Substitutions in an antibody Fv against a bacterial YdhG-like domain-containing protein

Target sequence: MPESDAAIAGRIHELVAEHAPQLTPKTWYSQPAYANKEGKVILFVESAAKFKTRYCTLGFSEDAALDDGEIWPTSFAVISVTAAVEKKIADLIVRAAG

Starting Fv: VH: QVQLVQSGAEVKKPGSSVKVSCKASGYTFRDTMIEWVRQAPGQGLEWMGIIWVILGIADYNQRFKGRVTITADESTSTAYMELSSLRSEDTAVYYCARTLFDSPGGMDLWGQGTLVTVSS VL: DIVMTQTPLSLSVTPGQPASISCRSSQSLLHVGKVNMLHWYLQKPGQSPQLLIYEASNRFSGVPDRFSGSGSGTDFTLKISRVEAEDVGVYYCMQDAEAPFTFGQGTKLEIK

Computed backbone of the complex, before any changes:
């Protein structure tokens, strides 16, 4: 079952604080985002209810270090943060933060 | 009853600090954001900052950064705004307001306001 | 900072007549092609502000249907189809797309 958007955002925040403590939280479209030392947003979380989507979004900007050949994912649907999902998110955070 | 109740009016001297409280009741405090907005006499509304209660972090209007601190205490369902190095220009009514993270909308619940008067 | 410009800054309206308030932002408030991060508040005399319209066009719970909001991107309008005495106060548009969140200057509505 989907968790609330606030719970998902809270858990992603904990993972960012744990795995990429160099990123600084900031506000973006009334939502949490995480910026590098240059002030560039690297990743962000968007509430499903606030933005009328079926899922909470974990998104990565063009400044995220996710380049991989000619195509790579930059946006993910999050329904809940299970142990397996946590591992996937943590890996993405570490890569994105460089 | 869903409400935000703020602490009472204060009279302060220039150079001092004020801390305004905002107690929430009737809803789940930790899943919300609390924003602070002030209004000088006869003037419009000015956003001061926000705290995401579930994240435990705040973001501020840069014109106040360095002088404003916004905090929340989940155990008492209370948010606080502290403004330091007060000047006469800081005389205003200070409002807290709730924004829900998990639903569409803006600041859908407001406190009654706290008048802070800064005079020598 | 996103600058919010309201016009007019003051309105004097005969009861039963319509009123219209414009709000323009210095940059687009439309997010993901779906959601305008623009809200309207009314502050009645001696009261705290209250939410009227959220996300440009949605009436908040309990707001009479004579209030409507429209617009997208940078240009927004609040309309009152037939002004009533209890509608007096100051109307503010506000953006929460980018911090610092900012309000328009306010539009004072008075009964003539």
């Amino acid at each position: 079952m989907p968790e609330s958007d606030a719970a998902i955002a809270g858990r992603i925040h904990e993972l960012v604080a744990e795995h990429a403590p160099q990123l600084t939280p900031k506000t973006w479209y009334s939502q949490p985002a995480y910026a590098n030392k240059e002030g560039k947003v690297i990743l962000f979380v968007e509430s499903a209810a606030k933005f009328k989507t079926r899922y909470c979004t974990l998104g990565f900007s063009e400044d995220a270090a996710l380049d991989d050949g000619e195509i790579w994912p930059t946006s993910f649907a999050v329904i809940s943060v299970t142990a397996a999902v946590e591992k996937k998110i943590a890996d993405l955070i570490v890569r994105a933060a460089g | 009853q869903v409400q935000l109740v703020q602490s009472g009016a204060e009279v302060k001297k220039p150079g001092s600090s004020v801390k305004v409280s905002c107690k929430a009741s009737g809803y789940t405090f930790r899943d919300t954001m609390i924003e602070w907005v002030r209004q000088a006499p006869g003037q419009g509304l000015e956003w001061m900052g926000i705290i995401w209660v579930i994240l435990g972090i705040a973001d501020y209007n840069q014109r106040f950064k360095g002088r404003v601190t916004i905090t929340a205490d989940e155990s008492t369902s209370t948010a606080y705004m502290e403004l330091s190095s007060l000047r006469s220009e800081d005389t205003a009514v200070y409002y807290c307001a709730r924004t829900l993270f998990d639903s569409p909308g803006g600041m859908d619940l407001w406190g009654q306001g706290t008048l802070v008067t800064v005079s020598s | 900072d996103i600058v919010m410009t309201q016009t007019p800054l003051s309105l004097s309206v005969t009861p039963g007549q319509p009123a219209s308030i414009s709000c323009r932002s210095s940059q687009s408030l439309l997010h993901v092609g779906k959601v305008n991060m623009l809200h309207w508040y009314l502050q009645k005399p001696g009261q705290s502000p209250q939410l009227l319209i959220y996300e440009a066009s949605n009436r908040f719970s309990g707001v009479p249907d004579r209030f409507s909001g429209s617009g997208s991107g940078t240009d927004f309008t609040l309309k009152i189809s037939r002004v009533e005495a209890e509608d007096v106060g100051v109307y503010y548009c506000m953006q929460d797309a980018e911090a610092p969140f900012t309000f328009g200057q306010g539009t004072k509505l008075e009964i003539k």

Binder residues carry H: or L: for the heavy or light chain, and residues without a prefix belong to the target. Numbering is sequential along each chain. All structures and binding effects here come from computational prediction, and none is measured.

The site spans strand residues Thr27, Gln31, Pro32 and Glu46, a loop carrying Tyr29 and Ser30, and helical patches around Ala6 and Phe51. CDR-H2 lies over Thr27, Pro32 and His13, while CDR-H3 reaches from Asp5 to Lys50. CDR-L1 faces Tyr29, Glu46 and Phe51, and CDR-L3 follows the loop backbone. The starting Fv is the first lead.

Mutant 1 is H:D31E/H:F101Y, and its predicted change in binding is essentially none. In CDR-H1, the longer H:Glu31 still touches Ala6 and reaches Ser4 with a hydrogen bond. In CDR-H3, H:Tyr101 keeps the phenylalanine's contacts and adds a hydrogen bond to Gln31. These bonds may only repay the cost of displacing water. Neither substitution is kept.

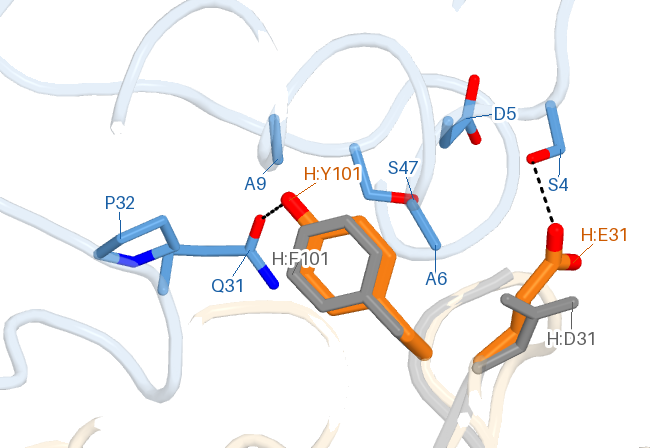
H:D31E/H:F101Y near Ser4, Ala6 and Gln31, with old side chains gray, new ones orange and target residues blue. Each close-up shows one of several predicted models, with close polar atoms joined by dashes; the text counts only contacts that most of the models share.

If you make H:W52Q/H:P104V, mutant 2, predicted binding stays put. In CDR-H2, H:Trp52 lies against Thr27, Gln31 and Pro32, whereas glutamine rests on Pro32 and hydrogen-bonds to Thr27. In CDR-H3, H:Val104 gives up the proline's contact with Ala49. New contacts from H:Ile57 and H:Asp59 to Lys26 may help offset the losses. The current lead stays.

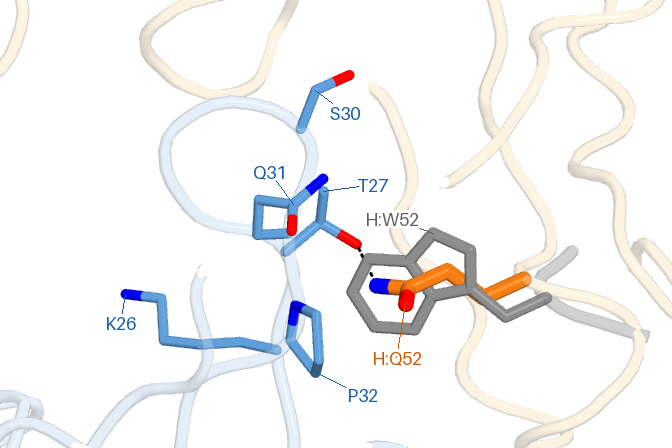
H:W52Q beside Thr27, Gln31 and Pro32.

Mutant 3 is L:A99H/L:F101H, which, put simply, is predicted to make the binder stick less tightly. In the current lead's CDR-L3, L:Ala99 grazes Thr27 and L:Phe101 rests on Thr27 and Ser30. The more polar histidines may fit poorly here, but the mutant cannot be placed reliably on the target, so the cause is uncertain. It is set aside.

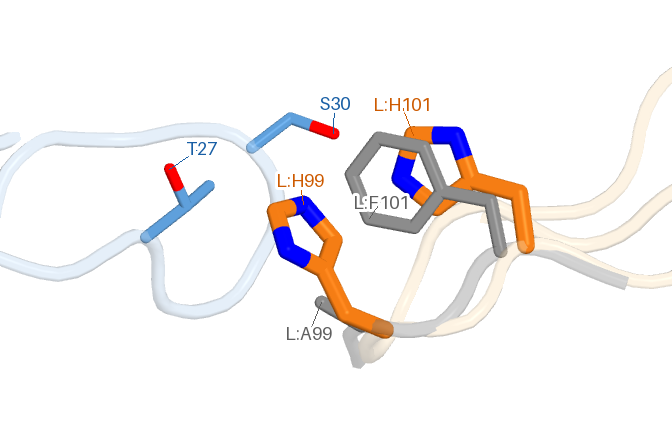
L:A99H/L:F101H beside Thr27 and Ser30.

Mutant 4, H:L55Y/L:V35K, greatly weakens predicted binding. H:Leu55 in CDR-H2 sits against His13 and Pro32, and L:Val35 in CDR-L1 against Phe51. A larger ring could crowd the first spot, and a charge could be unwelcome at the second. The modelled complex is too uncertain to tell, and both substitutions are dropped.

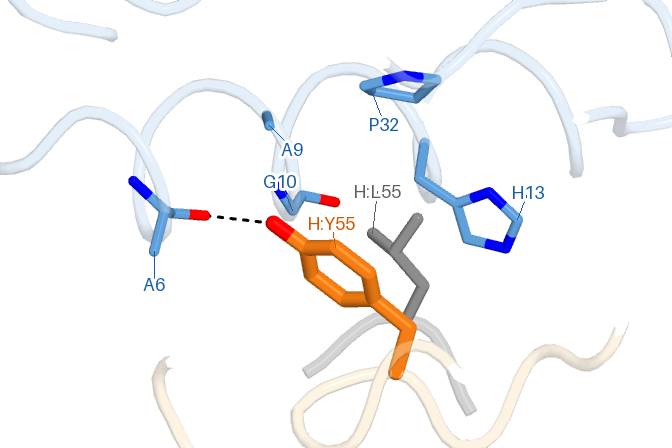
H:L55Y near Ala9, His13 and Pro32.

What mutant 5, H:F101Y alone, does to predicted binding is essentially nothing. The ring again lies among Asp5, Ala6, Ala9, Gln31, Pro32 and Ser47, with its new hydroxyl bonded to Gln31. As in mutant 1, the hydroxyl appears to be tolerated without adding much. Phenylalanine stays.

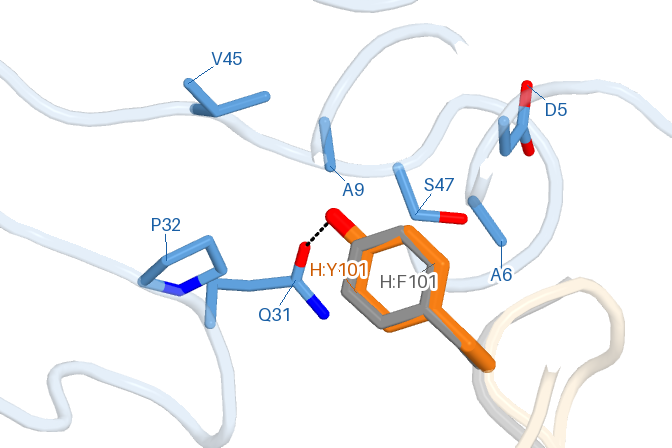
H:F101Y among Asp5, Ala6, Ala9, Gln31, Pro32 and Ser47.

Mutant 6 is H:D59S, and its computed affinity is lower than the current lead's. H:Asp59 in CDR-H2 hydrogen-bonds to both the backbone and the side chain of Thr27. Serine is shorter and neutral, and probably cannot reproduce that grip, though no dependable structure of the mutant emerges to confirm it. Aspartate stays.

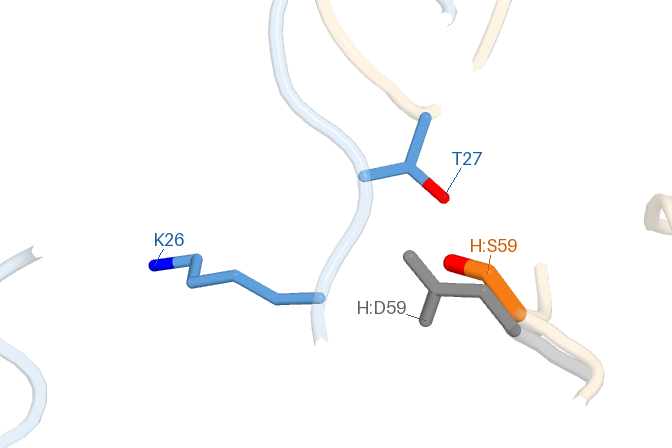
H:D59S beside Lys26 and Thr27.

Mutant 7 is L:H31Y/L:V32K, and its predicted change in binding is a large increase. L:His31 in CDR-L1 touches Tyr29 and Phe51 and hydrogen-bonds to Glu46. Tyrosine keeps all this, extends to Trp28 and adds a hydrogen bond to Gln31. Where L:Val32 only brushes Glu46, lysine forms a salt bridge with it and lies along Phe44.

The pair plausibly suits a patch of aromatic rings around an acid, although the share of each substitution is unknown. Elsewhere, H:Trp52 gains a hydrogen bond to Thr27, and CDR-H3 loses some contact with Ala49 and Lys50. This mutant becomes the current lead.

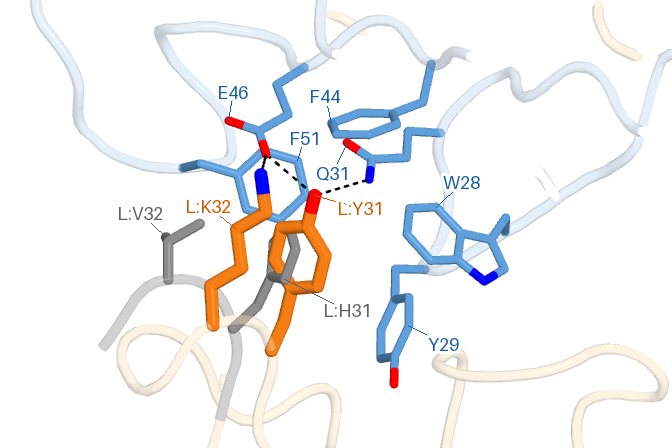
L:H31Y/L:V32K among Trp28, Tyr29, Gln31, Phe44, Glu46 and Phe51.

If you make H:L55M/H:F101I, mutant 8, predicted binding goes down. H:Met55 keeps the leucine's contacts and adds Ala9. H:Ile101 holds only Asp5 and Ala6, losing the ring's reach to Ala9, Pro32 and Ser47, and H:Trp52 loses its packing against Thr27. Thinner heavy-chain packing may be the cost in this background. The pair is not kept.

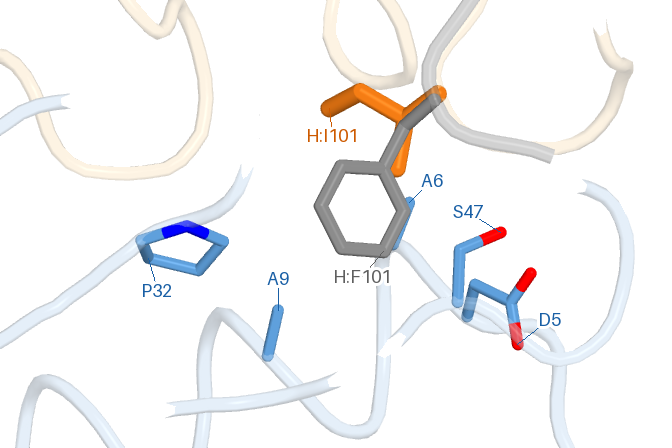
H:F101I near Asp5, Ala6, Ala9, Pro32 and Ser47.

Mutant 9, H:I57F, improves predicted binding. In CDR-H2, isoleucine touches His13 and Pro25, while phenylalanine lies over Pro25 and Lys26. The flat ring probably covers this stretch of strand better, enough to outweigh the loss of the His13 contact and of a hydrogen bond from the H:Leu100 backbone to Lys50. H:I57F joins the current lead.

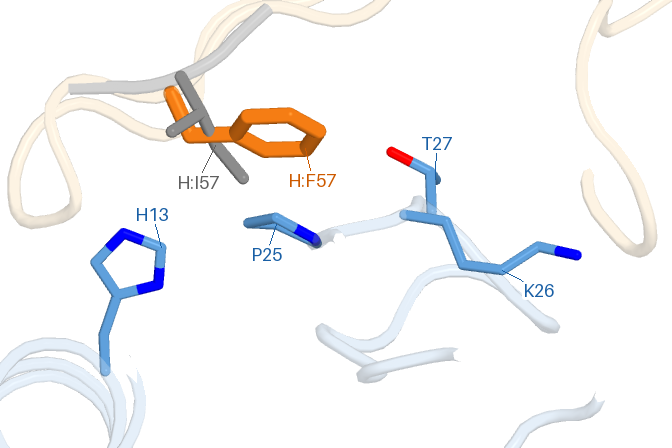
H:I57F near His13, Pro25 and Lys26.

Mutant 10 is H:W52Y/H:F101I, which, put simply, is predicted to make the binder stick far less tightly. H:Tyr52 keeps the hydrogen bond and packing at Thr27 but lacks the tryptophan's spread over Ser30, Gln31 and Pro32. H:Ile101 lets go of Ala9 and Pro32. Shrinking both side chains at once likely leaves Pro32 poorly covered. The current lead stays.

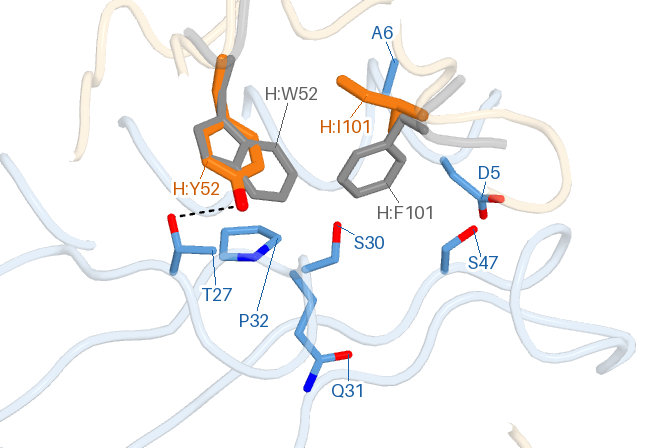
H:W52Y/H:F101I near Ala6, Thr27, Ser30, Gln31 and Pro32.

What mutant 11, L:L30V/L:Y31D, does to predicted binding is reduce it sharply. L:Leu30 has no stable contact, and valine only skims Tyr29. L:Asp31 still meets Tyr29 and Phe51, but loses Trp28 and the hydrogen bonds to Gln31 and Glu46. It also puts a negative charge beside Glu46, making it the likelier cause. Both substitutions are dropped.

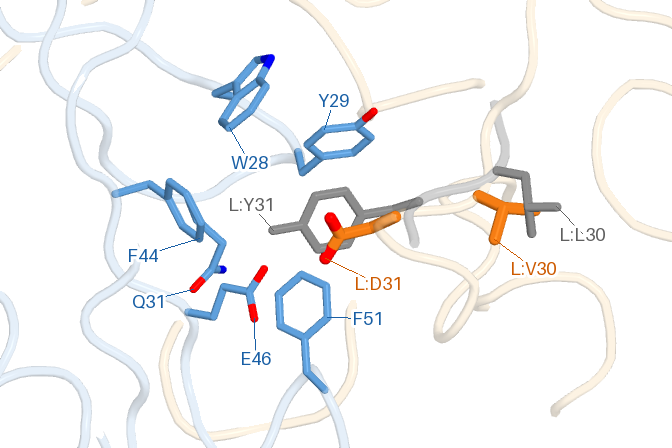
L:L30V/L:Y31D near Trp28, Tyr29, Gln31, Glu46 and Phe51.

Mutant 12 is L:A97W, and its computed affinity is far lower than the current lead's. Like alanine, tryptophan at this CDR-L3 position touches Tyr29 and pairs with its backbone. The differences lie elsewhere: L:Tyr31 loses Trp28 and its bond to Gln31, and H:Leu55 leaves Pro32. The bulky ring may shift how the Fv sits, at a cost that new contacts with Gly10, His13 and Ser30 do not repay. Alanine stays.

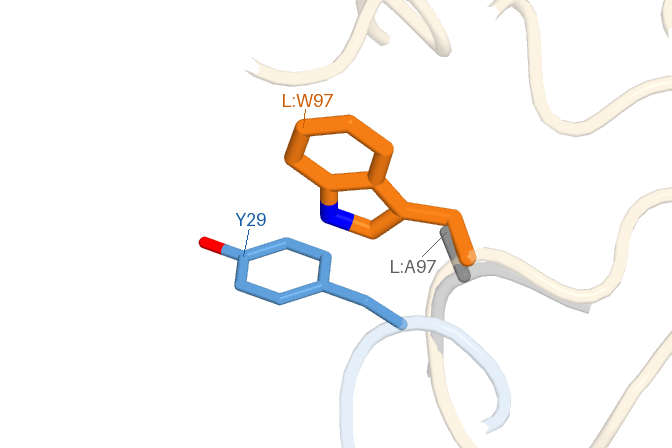
L:A97W beside Tyr29.

Mutant 13 is L:D96V/L:A99V, and its predicted change in binding is an increase. In CDR-L3, L:Val96 loses the aspartate's packing on Ser30 but holds that residue through backbone hydrogen bonds. L:Val99 settles against Thr27, which alanine hardly reaches. L:Tyr31 also gains packing with Gln31 and Lys50, and L:Lys32 with Phe51. Better filling and the removal of an interface charge may both contribute. The pair is carried into the current lead.

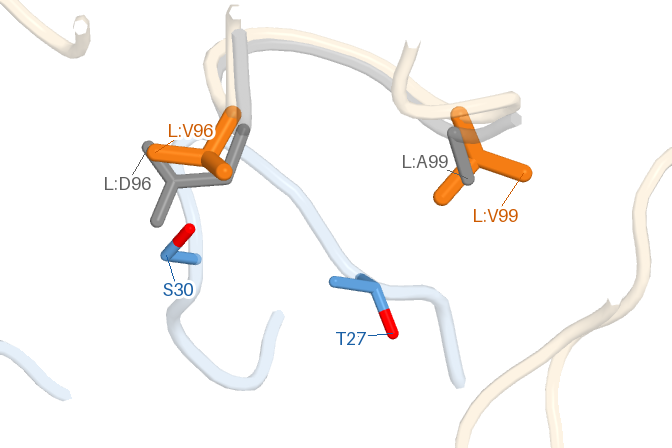
L:D96V/L:A99V beside Thr27 and Ser30.

If you make H:L55M/H:F101I again on this lead, giving mutant 15 its place after the next, the comparison changes; first comes mutant 14, L:Y31F/L:V96Y, for which predicted binding goes down steeply. L:Phe31 keeps Trp28, Tyr29 and Phe51, but has no hydroxyl to bond with Gln31 and Glu46. L:Tyr96 touches Ser30 without the valine's backbone hydrogen bonds, and L:Lys32 and L:Lys34 come away from Phe51. Lost hydrogen bonding at either position could explain the fall. Neither substitution is kept.

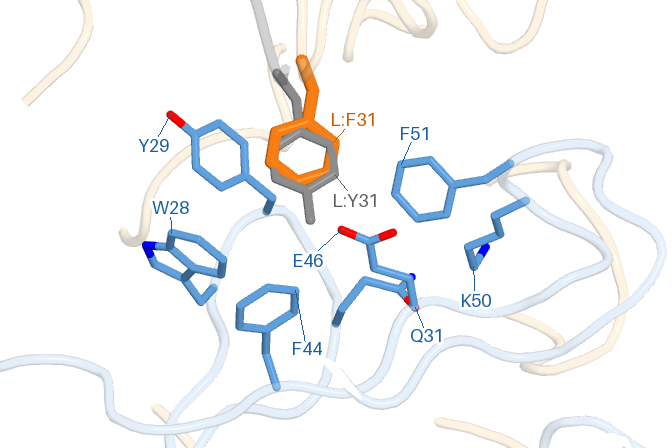
L:Y31F among Trp28, Tyr29, Gln31, Glu46 and Phe51.

Mutant 15 is H:L55M/H:F101I, which, put simply, is predicted to leave the binder sticking about as before. H:Ile101 again loses Ala9 and Pro32, while H:Met55 adds Gly10 to the leucine's contacts. L:Glu55 gains a salt bridge to Lys50, and L:Lys32 packs against Glu46. These gains may cushion a pair that was costly in mutant 8, though the contacts do not settle the difference. The current lead stays.

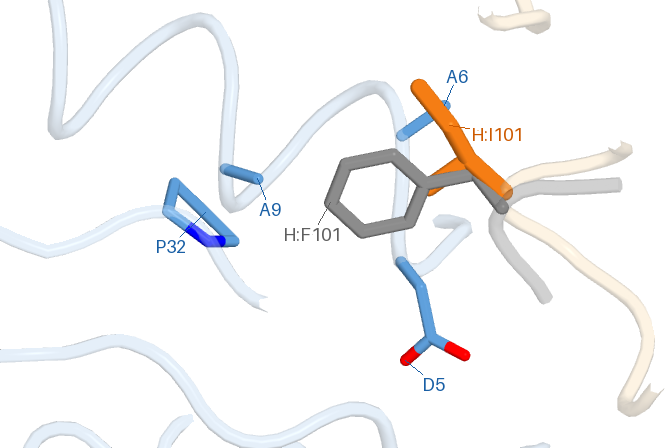
H:F101I near Asp5, Ala6, Ala9 and Pro32.

Mutant 16, H:L55K/H:D102G, weakens predicted binding. H:Lys55 trades Pro32 for Gly10 and brings a charge to a largely nonpolar patch. In CDR-H3, H:Asp102 hydrogen-bonds to the backbone of Asp5 and Ala6, and glycine loses those bonds. A carboxylate suits the exposed amides at the start of a helix, which may outweigh repulsion from Asp5. Either substitution could be responsible, and both are dropped.

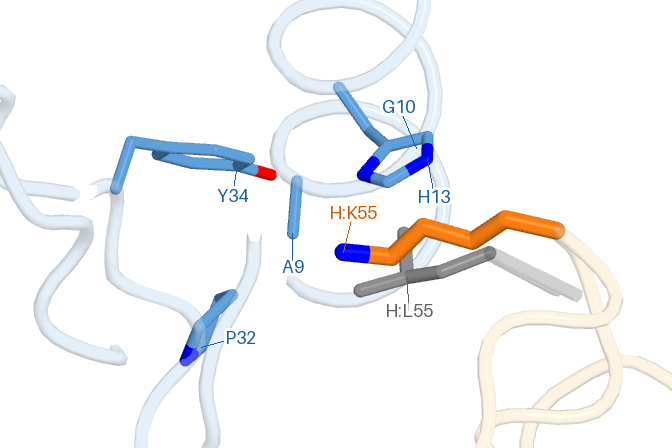
H:L55K near Ala9, Gly10, His13 and Pro32.

Mutant 17 is L:L30Y/L:A97I, and its computed affinity is lower than the current lead's. L:Leu30 skims Tyr29, while tyrosine there makes no lasting contact. L:Ile97 keeps the alanine's hold on Tyr29, but L:Tyr31 loses packing with Trp28, Glu46 and Lys50. The resemblance to mutant 12 suggests that bulk in place of L:Ala97 disturbs CDR-L1. The pair is not kept.

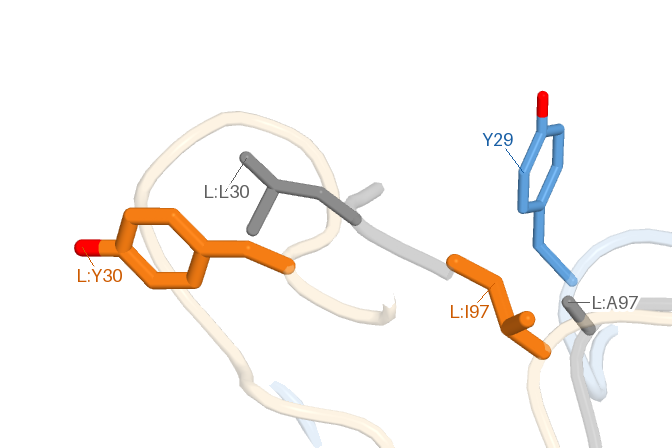
L:L30Y/L:A97I beside Tyr29.

The best design overall is mutant 13, which carries H:I57F/L:H31Y/L:V32K/L:D96V/L:A99V. It is predicted to bind far better than the starting Fv, and its interface is modelled with confidence.

Final Fv: VH: QVQLVQSGAEVKKPGSSVKVSCKASGYTFRDTMIEWVRQAPGQGLEWMGIIWVILGFADYNQRFKGRVTITADESTSTAYMELSSLRSEDTAVYYCARTLFDSPGGMDLWGQGTLVTVSS VL: DIVMTQTPLSLSVTPGQPASISCRSSQSLLYKGKVNMLHWYLQKPGQSPQLLIYEASNRFSGVPDRFSGSGSGTDFTLKISRVEAEDVGVYYCMQVAEVPFTFGQGTKLEIK

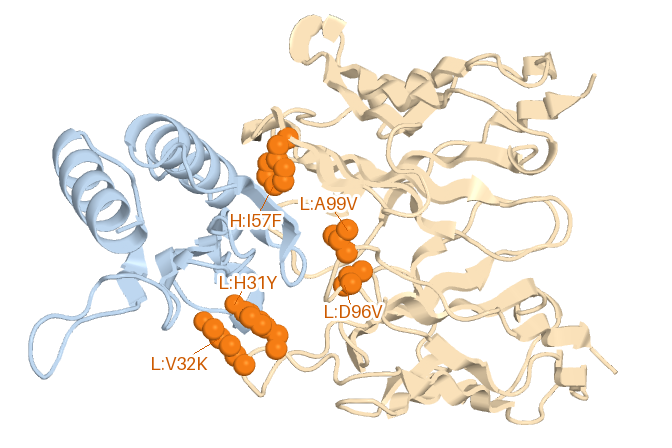
The whole final complex, with the target pale blue, the binder pale orange and side chains that differ from the start as orange spheres.

In the light chain, the predictions favor an aromatic ring with a hydroxyl, next to a positive charge, at the patch around Glu46. L:Tyr31 lies among Trp28, Tyr29 and Phe51 while bonding to Gln31 and Glu46, and L:Lys32 supplies the salt bridge. Along Thr27 to Ser30 they favor compact side chains, with L:Val96 and a small L:Ala97 pairing with the target backbone and L:Val99 filling the space at Thr27.

In the heavy chain, they favor the ring of H:Phe57 over Pro25 and Lys26, and the carboxylate of H:Asp59 on Thr27. H:Trp52, H:Leu55 and H:Phe101 give nonpolar cover around Pro32, with some latitude that depends on the rest of the design. H:Asp102 at the helix start looks worth keeping, although it is changed only as part of a pair.

The predictions argue against enlarging L:Ala97 or replacing H:Asp59 with serine. On the less direct evidence of paired substitutions, they also disfavor placing an acid beside Glu46, removing the L:Tyr31 hydroxyl, and shrinking H:Trp52 and H:Phe101 together.